# Sequence determinants of a predicted minibinder interface on a TrmH-family methyltransferase

## Target and starting design

The target is a tRNA (guanosine-2'-O-)-methyltransferase of the TrmH family from *Faecalicoccus*; the sequence shown may be a single domain of it. Enzymes of this family methylate a ribose 2'-hydroxyl in tRNA.

Target sequence: MELLFEGKISVKAILENQKRDIFQVIMEQGKRNKDFGYVYYLAKQRNIPVSYQTKEEIQTMASSSTHGGLLVKAGVQHHPGLPDHSLSGFLCHIDGIEDPYNLGSICRSLYAAGCNGLILMERDWSKVEPLILKASAGAFEHLSIYWIQKEEDLIYYLKQHAIPLVMAHRKDAISLYDYTFPENFCLALGGALRGISAQLAEHSTQNIFLEYGRDCRYALDTASTVSAFGFEIVRQRRK

The site is largely aromatic and basic. Target helices supply K34, F36, G37, Y38, Y40, Y41, K44 and Q45, strands supply M27 and Y52, and loops supply G30, R32 and N33. A binder therefore meets tyrosine rings alongside several positive charges.

The binder is a 75-residue helical minibinder.

Starting binder sequence: DIEEAREFFKEFSPEDLREFVREFIRRARGGSINESDRQIARALLAQLRANAAQDGDSDSDSEELIRKLEALLRQ

Backbone model:
Amino acid sequence: MELLFEGKISVKAILENQKRDIFQVIMEQGKRNKDFGYVYYLAKQRNIPVSYQTKEEIQTMASSSTHGGLLVKAGVQHHPGLPDHSLSGFLCHIDGIEDPYNLGSICRSLYAAGCNGLILMERDWSKVEPLILKASAGAFEHLSIYWIQKEEDLIYYLKQHAIPLVMAHRKDAISLYDYTFPENFCLALGGALRGISAQLAEHSTQNIFLEYGRDCRYALDTASTVSAFGFEIVRQRRK
Amino acid sequence: DIEEAREFFKEFSPEDLREFVREFIRRARGGSINESDRQIARALLAQLRANAAQDGDSDSDSEELIRKLEALLRQ
Repeated sequence: MELLFEGKISVKAILENQKRDIFQVIMEQGKRNKDFGYVYYLAKQRNIPVSYQTKEEIQTMASSSTHGGLLVKAGVQHHPGLPDHSLSGFLCHIDGIEDPYNLGSICRSLYAAGCNGLILMERDWSKVEPLILKASAGAFEHLSIYWIQKEEDLIYYLKQHAIPLVMAHRKDAISLYDYTFPENFCLALGGALRGISAQLAEHSTQNIFLEYGRDCRYALDTASTVSAFGFEIVRQRRK
Repeated sequence: DIEEAREFFKEFSPEDLREFVREFIRRARGGSINESDRQIARALLAQLRANAAQDGDSDSDSEELIRKLEALLRQ
């Protein structure tokens, strides 16, 4: 499947990574600045064809008017599974993500928080990957993402490598602010509609909750919750 | 190749070219440059020199960038 990615942030992210097949870079004719130079540089490093098209030609193919004359034709992102070796650091599993903007926002927050790997249930996002990548400000391409068929795969992996599972779940939980994260761990959060998986909850090493500054009737959305946990982890990992 | 790269960078304004060269040099500080980087560096150098010859050059920024690219190519 060939997708069209639009704008310098998405194009740079794709070219800086090895996460998908890249077929062609498209540049507006007669437009030259440092971003065009950098994209040209990256394309040449990887022997990716560059074509030059008029503003009008680009407009007939583009779905946005904000591409700035930089586009790339590329395939769907590869879906690697969990590796045989032990992953290090801050791993995150999130289930129940409903839409591409939410996934993009989650990726953006996790990448900024120094997440070492995001573990997702297999799902076909192929038609909306340009939206996800744009919403993530490129993080969907930069972040290491591992795809599993079922949660048992994650549970087996974590046990096999002695990686603690820390769940955002209120049962027998302590405040995030009272918990000290180990060097290697998997933080698991449920999606807005599904909540926490019972299978996964059974294997939690420690449940934690985000302590709000007041009584709130409604939980934060997943992306906001991810940011709150992620940046507490940043605070703890500071040198 | 060098000629293709030269044609690409020829379309830059002198200020945009200098800005790109500064970023190129900054990125190259992280290690040795490969042959593809060398080809781009040679094209950038040629275009900076061409711009300087056209202006009868007294621009110290361009001369500094030329010297830095020359040093990079000697590695």

In the starting model, binder F8 lies at the centre, touching target M27, R32, F36, G37, Y40 and Y52. Binder F9, F12, F20, F24 and I40 add further nonpolar contacts. Around them, binder E4, E11 and E19 form salt bridges with target K44, R32 and K34, while binder N34, S36 and D37 hydrogen-bond to target Q45.

Structures and binding outcomes alike are computed by a model that scores predicted interfaces; none is measured. Each mutant below is compared with the parent, meaning the best design so far.

## 1. N34D

With N34D, the binder likely ranks alongside the parent, which is retained. N34 sits in a binder loop and hydrogen-bonds to target Q45. In the mutant, D34 has no lasting contact with the target, while binder I40 gains contact with target Y40. The single hydrogen bond may contribute little here, or the new I40 contact may offset its loss.

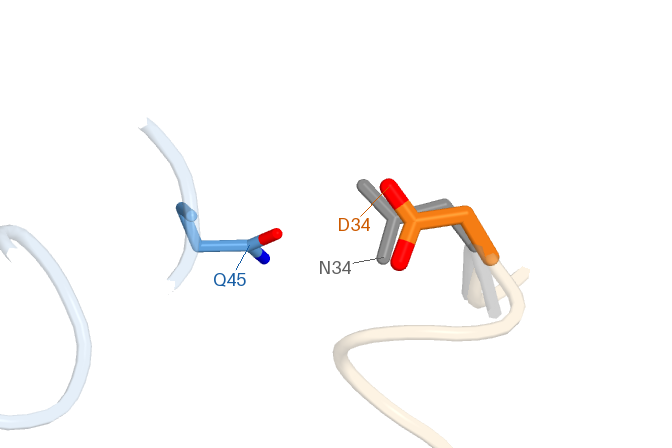
Close-up of N34D, with the old side chain in gray, the new one in orange and target residue Q45 in blue. Only one of the repeated predictions is pictured each time, with dashes for its possible hydrogen bonds; the text goes by what most predictions agree on, which may be fewer bonds.

## 2. E19D/I40F

For the double mutant E19D/I40F, binding is predicted to improve over the parent, and both mutations are carried forward. On binder helix 2, E19 both touches and salt-bridges target K34; the shorter D19 keeps the contact but not the salt bridge. On binder helix 3, I40 touches only target Y41, whereas F40 reaches Y40, Y41 and K44. Binder F12 also gains contact with target G37, and binder N34 loses its hydrogen bond to Q45. The larger aromatic surface of F40 plausibly helps beside two tyrosines, but the mutations are made together and their effects cannot be separated.

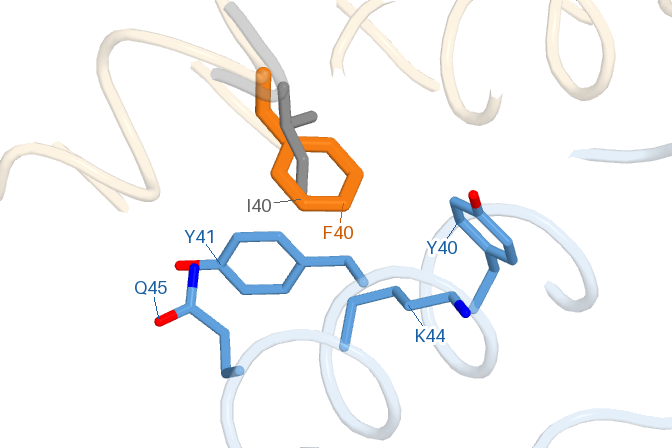
Close-up of I40F, with target residues Y40, Y41, K44 and Q45.

## 3. F20M/R27D

The change is F20M/R27D, and its predicted effect is a much looser hold on the target; the parent stays. Both positions lie on binder helix 2. F20 touches target K34, G37 and Y38, and M20 loses Y38. R27 touches target Y38, while D27 turns to K34 and forms a salt bridge with it. The modelled binder also shifts, and binder F8 loses target M27, R32 and F36 while gaining Y41. Disruption of the central F8 contacts probably outweighs the new salt bridge, though neither mutation can be blamed alone.

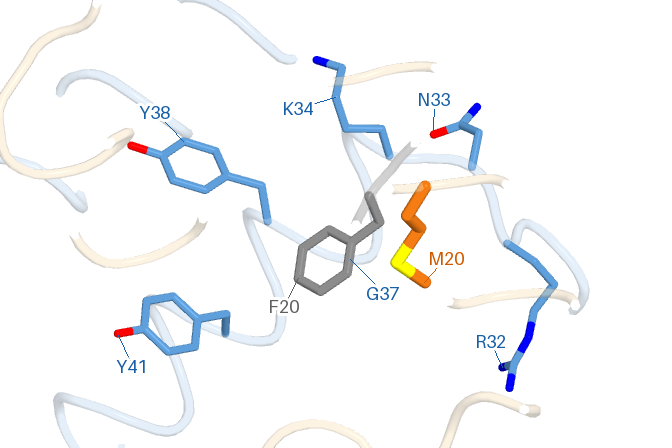
Close-up of F20M, with target residues R32, N33, K34, G37, Y38 and Y41.

## 4. F12Y

With F12Y, the binder likely ranks below the parent, which is kept. F12, in the loop after binder helix 1, touches target R32, N33 and G37. Y12 still touches R32 and N33, and its side chain hydrogen-bonds to the backbone of N33 and G37. Binder F9 gains contact with target G37, and the backbone of binder F8 hydrogen-bonds to target R32. On contacts alone this looks like a gain, so they do not explain the decline. One possibility is that placing a polar hydroxyl in this contact costs more than the hydrogen bonds return.

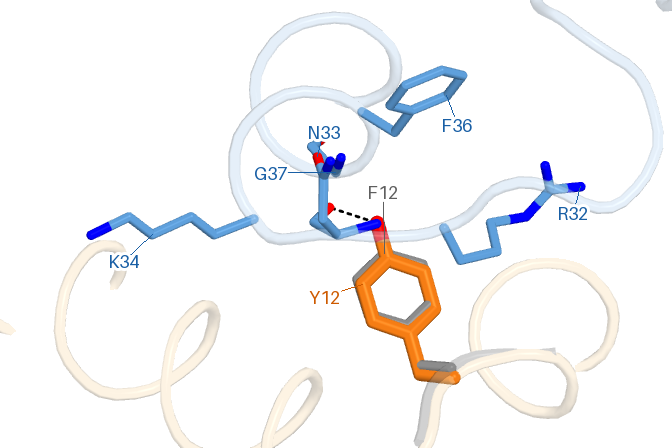
Close-up of F12Y, with target residues R32, N33, K34, F36 and G37.

## 5. S36V

For S36V, binding is predicted to improve over the parent, and the mutation is carried forward. S36, on binder helix 3, hydrogen-bonds to target Q45. V36 gives up that bond and instead makes nonpolar contact with target K44 and Q45. Binder N34 recovers its hydrogen bond to Q45, while binder F12 loses contact with G37. Valine's larger nonpolar side chain probably covers the carbon chains of K44 and Q45 better than serine can. As a lone mutation, this one can be credited with the gain.

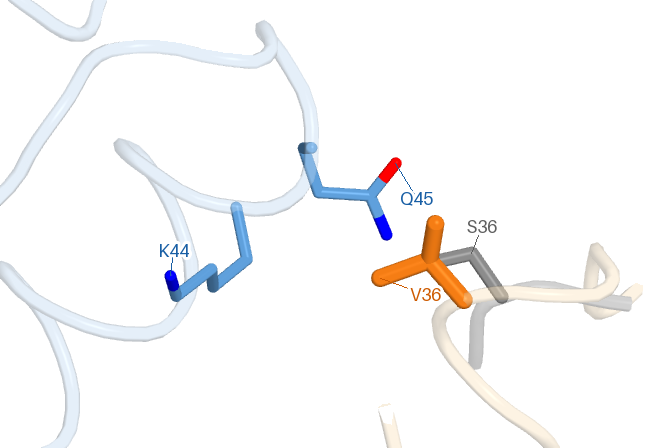
Close-up of S36V, with target residues K44 and Q45.

## 6. A5I/N34D

The change is A5I/N34D, and the hold on the target is predicted to be neither tighter nor looser; the parent stays. A5, on binder helix 1, makes only marginal contact with target Y40, and the larger I5 makes a fuller one. In the binder loop, D34 keeps the hydrogen bond to target Q45 that N34 makes. Binder F9 and F12 both gain contact with target G37. The added contacts bring no predicted benefit, and they do not show why.

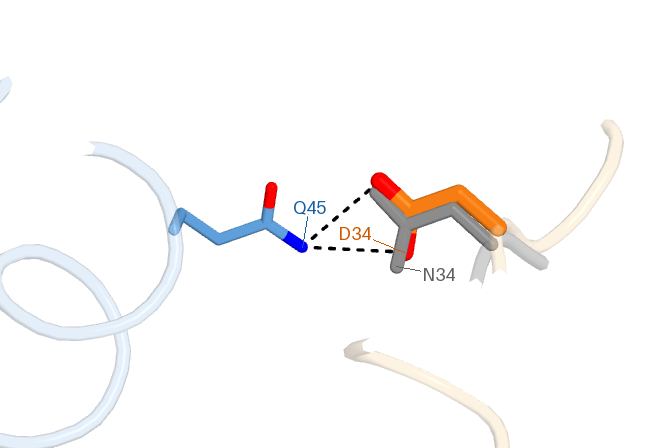
Close-up of N34D, with target residue Q45.

## 7. F12Q

With F12Q, the binder likely ranks far below the parent, which is retained. F12 touches target R32 and N33 from its binder loop; Q12 only grazes R32, N33 and K34. Losses spread further: binder E4 exchanges its salt bridge with target K44 for a hydrogen bond to Y40, binder F8 loses Y52, and binder D16 loses N33. Glutamine is polar and lacks an aromatic ring, so it probably cannot replace the nonpolar contact that phenylalanine provides.

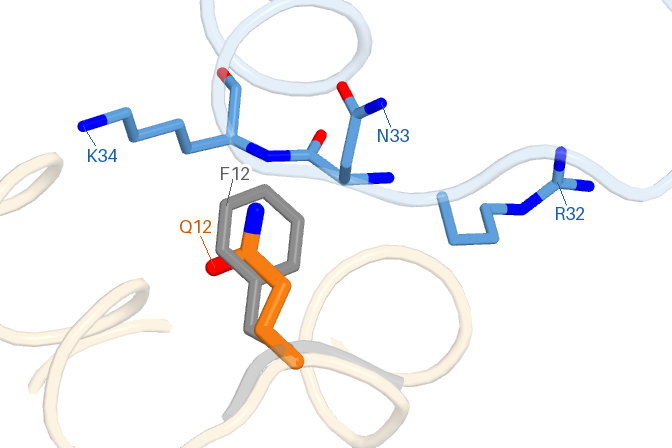
Close-up of F12Q, the old binder laid onto the new pose, with target residues R32, N33 and K34.

## 8. E23F/S58H

For E23F/S58H, binding is predicted to hold steady against the parent, which stays in place. E23, on binder helix 2, has no lasting contact with the target, whereas F23 touches target K34 and Y38. S58, in a distant binder loop, makes no lasting contact before or after its change to histidine. Binder R26 now lies near target K34, and this proximity of two positive charges may offset some of what the new ring contributes.

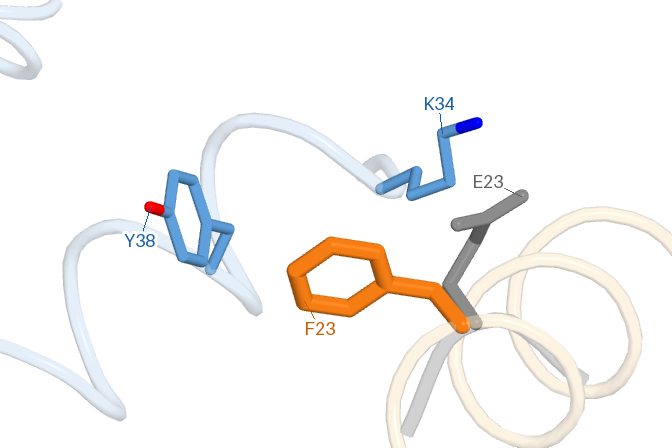
Close-up of E23F, with target residues K34 and Y38.

## 9. E23F

The change is E23F alone, and its predicted effect on the hold is again neutral; the parent is unchanged. F23 makes the same contacts with target K34 and Y38, and binder R27 gains target Y41. In return, binder F20 loses K34 and binder D37 loses its nonpolar contact with Y41. The new aromatic contact probably replaces existing ones instead of adding to them.

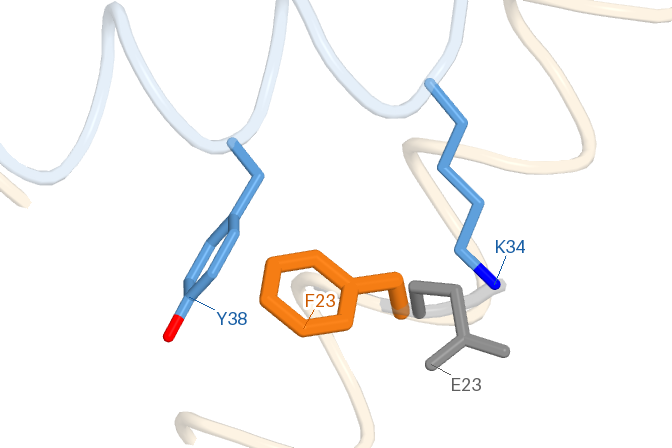
Close-up of E23F as a single mutation, with target residues K34 and Y38.

## 10. D16N/A28M

With D16N/A28M, the binder likely ranks alongside the parent, which is kept. D16, on binder helix 2, touches target N33. N16 keeps that contact, and its side chain adds a hydrogen bond to the backbone of target R32. A28, on the same helix, has no lasting contact, and M28 only brushes target Y41. The negative charge at position 16 seems dispensable in this pairing, perhaps because asparagine is similar in size and also polar.

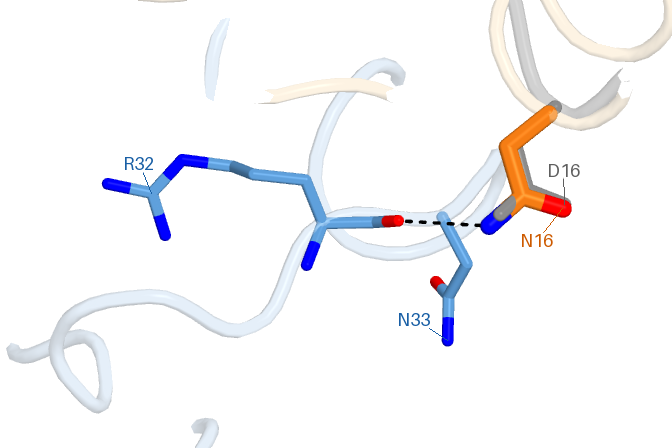
Close-up of D16N, with target residues R32 and N33.

## 11. E63A

For E63A, binding is predicted to hold steady against the parent, which stays. E63 lies on binder helix 4 and has no lasting contact with the target, and neither does A63. A neutral result is what one would expect from a position outside the interface.

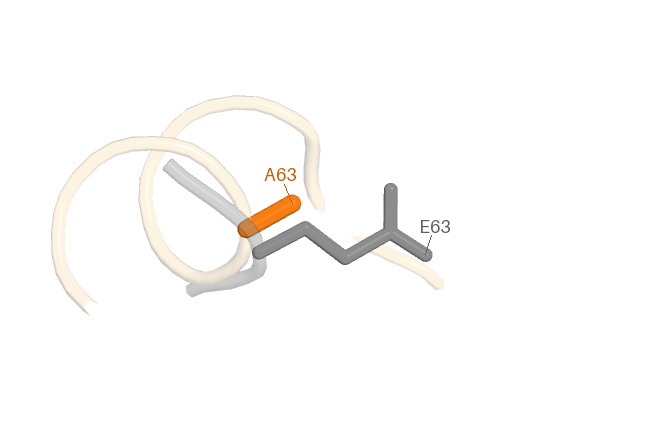
Close-up of E63A, where no target residue is close enough to be drawn.

## 12. G31K/R42Q

The change is G31K/R42Q, and the predicted hold is neither tighter nor looser; the parent stays. G31 is in a binder loop and R42 on binder helix 3. Neither position has a lasting contact with the target, before or after mutation. The altered charges are probably too far from the site to matter much.

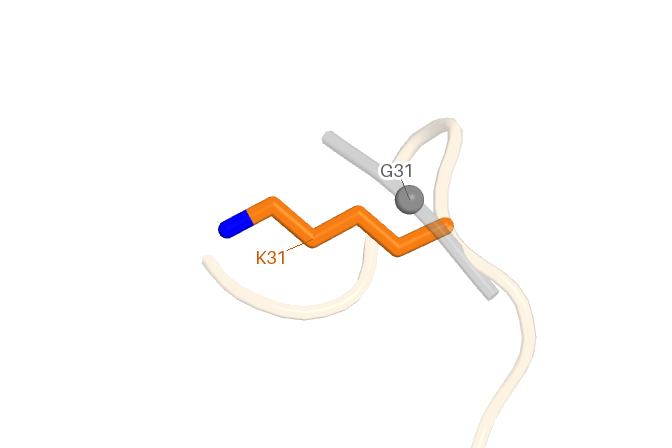
Close-up of G31K, where no target residue is close enough to be drawn.

## 13. F8M/D16M

With F8M/D16M, the binder likely ranks far below the parent, which is retained. F8 is the central residue of binder helix 1, in contact with target M27, R32, F36, G37, Y40 and Y52; D16, on helix 2, touches target N33. The mutant's predicted binding mode is too uncertain for contacts to be assigned to either methionine. Loss of the ring at position 8 is a plausible cause, but the paired change leaves this unproven.

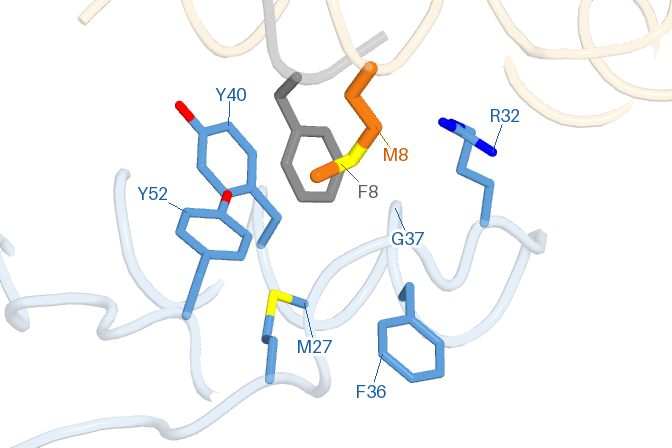
Close-up of F8M, with target residues M27, R32, F36, G37, Y40 and Y52.

## 14. E4R/E11H

For E4R/E11H, binding is predicted to deteriorate greatly versus the parent, which stays. Both positions are on binder helix 1. E4 forms a salt bridge with target K44, while R4 touches target Y40 and Y52 instead. E11 touches and salt-bridges target R32, and H11 keeps only the touch. Binder D19 gains a salt bridge with target K34, but binder F8 loses Y52. Removing two negative charges that face target K44 and R32 probably hurts, though the share due to each is unknown.

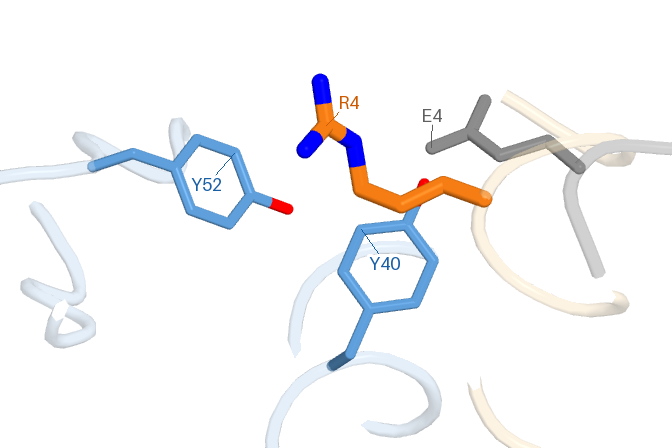
Close-up of E4R, the old binder laid onto the new pose, with target residues Y40 and Y52.

## 15. R6L/F40V

The change is R6L/F40V, and its predicted effect on the hold is neutral; the parent stays. R6, on binder helix 1, has no lasting contact with the target, and neither does L6. On binder helix 3, F40 touches target Y40, Y41 and K44, while the smaller V40 only skims Y41. Binder F9 gains contact with target Y40, which may compensate in part.

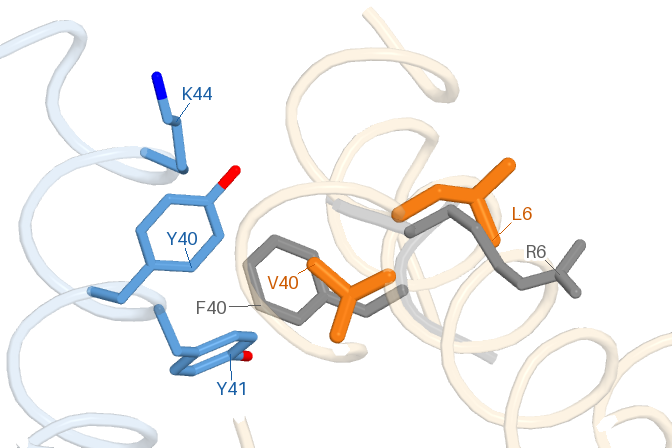
Close-up of F40V and R6L, with target residues Y40, Y41 and K44.

## The final design

The best design is the parent that emerges from S36V. It carries E19D, I40F and S36V, and is predicted to rank far better than the starting design, with a confidently modelled interface.

Final binder sequence: DIEEAREFFKEFSPEDLRDFVREFIRRARGGSINEVDRQFARALLAQLRANAAQDGDSDSDSEELIRKLEALLRQ

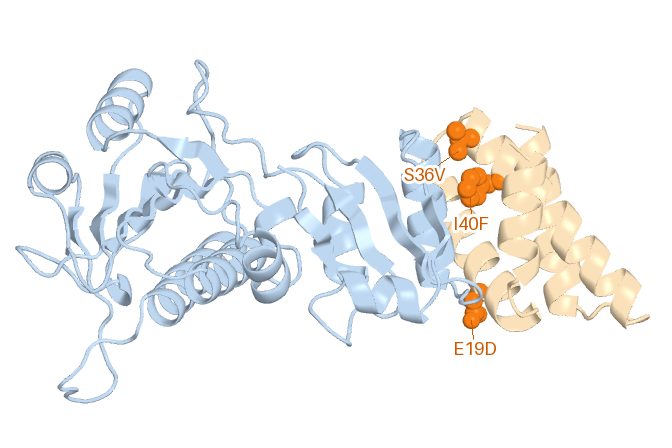
The whole final complex, with the target in pale blue, the binder in pale orange and the side chains that differ from the start shown as orange spheres.

## What this target wants from a binder

The predictions favor a nonpolar, aromatic core ringed by negative charge. Position 12 gives the clearest lesson: phenylalanine suits the surface at target R32 and N33, tyrosine is worse and glutamine far worse. Phenylalanine at positions 8 and 20 also appears valuable, but each was replaced only alongside another mutation.

Near target K44 and Q45, valine at position 36 is favored over serine. Phenylalanine at position 40 arrives with a gain, yet valine there, paired with R6L, costs nothing evident, so a large ring may not be essential.

Glutamates at positions 4 and 11 match target K44 and R32, and replacing both together is best avoided. At position 19, aspartate is tolerated despite losing the salt bridge with K34. The hydrogen bond from position 34 to Q45 appears optional.

Finally, extra contact is not a benefit in itself: filling positions 5 and 23 brings no predicted gain. Changes at positions 31, 42, 58 and 63, away from the target, also leave predicted binding about where it was.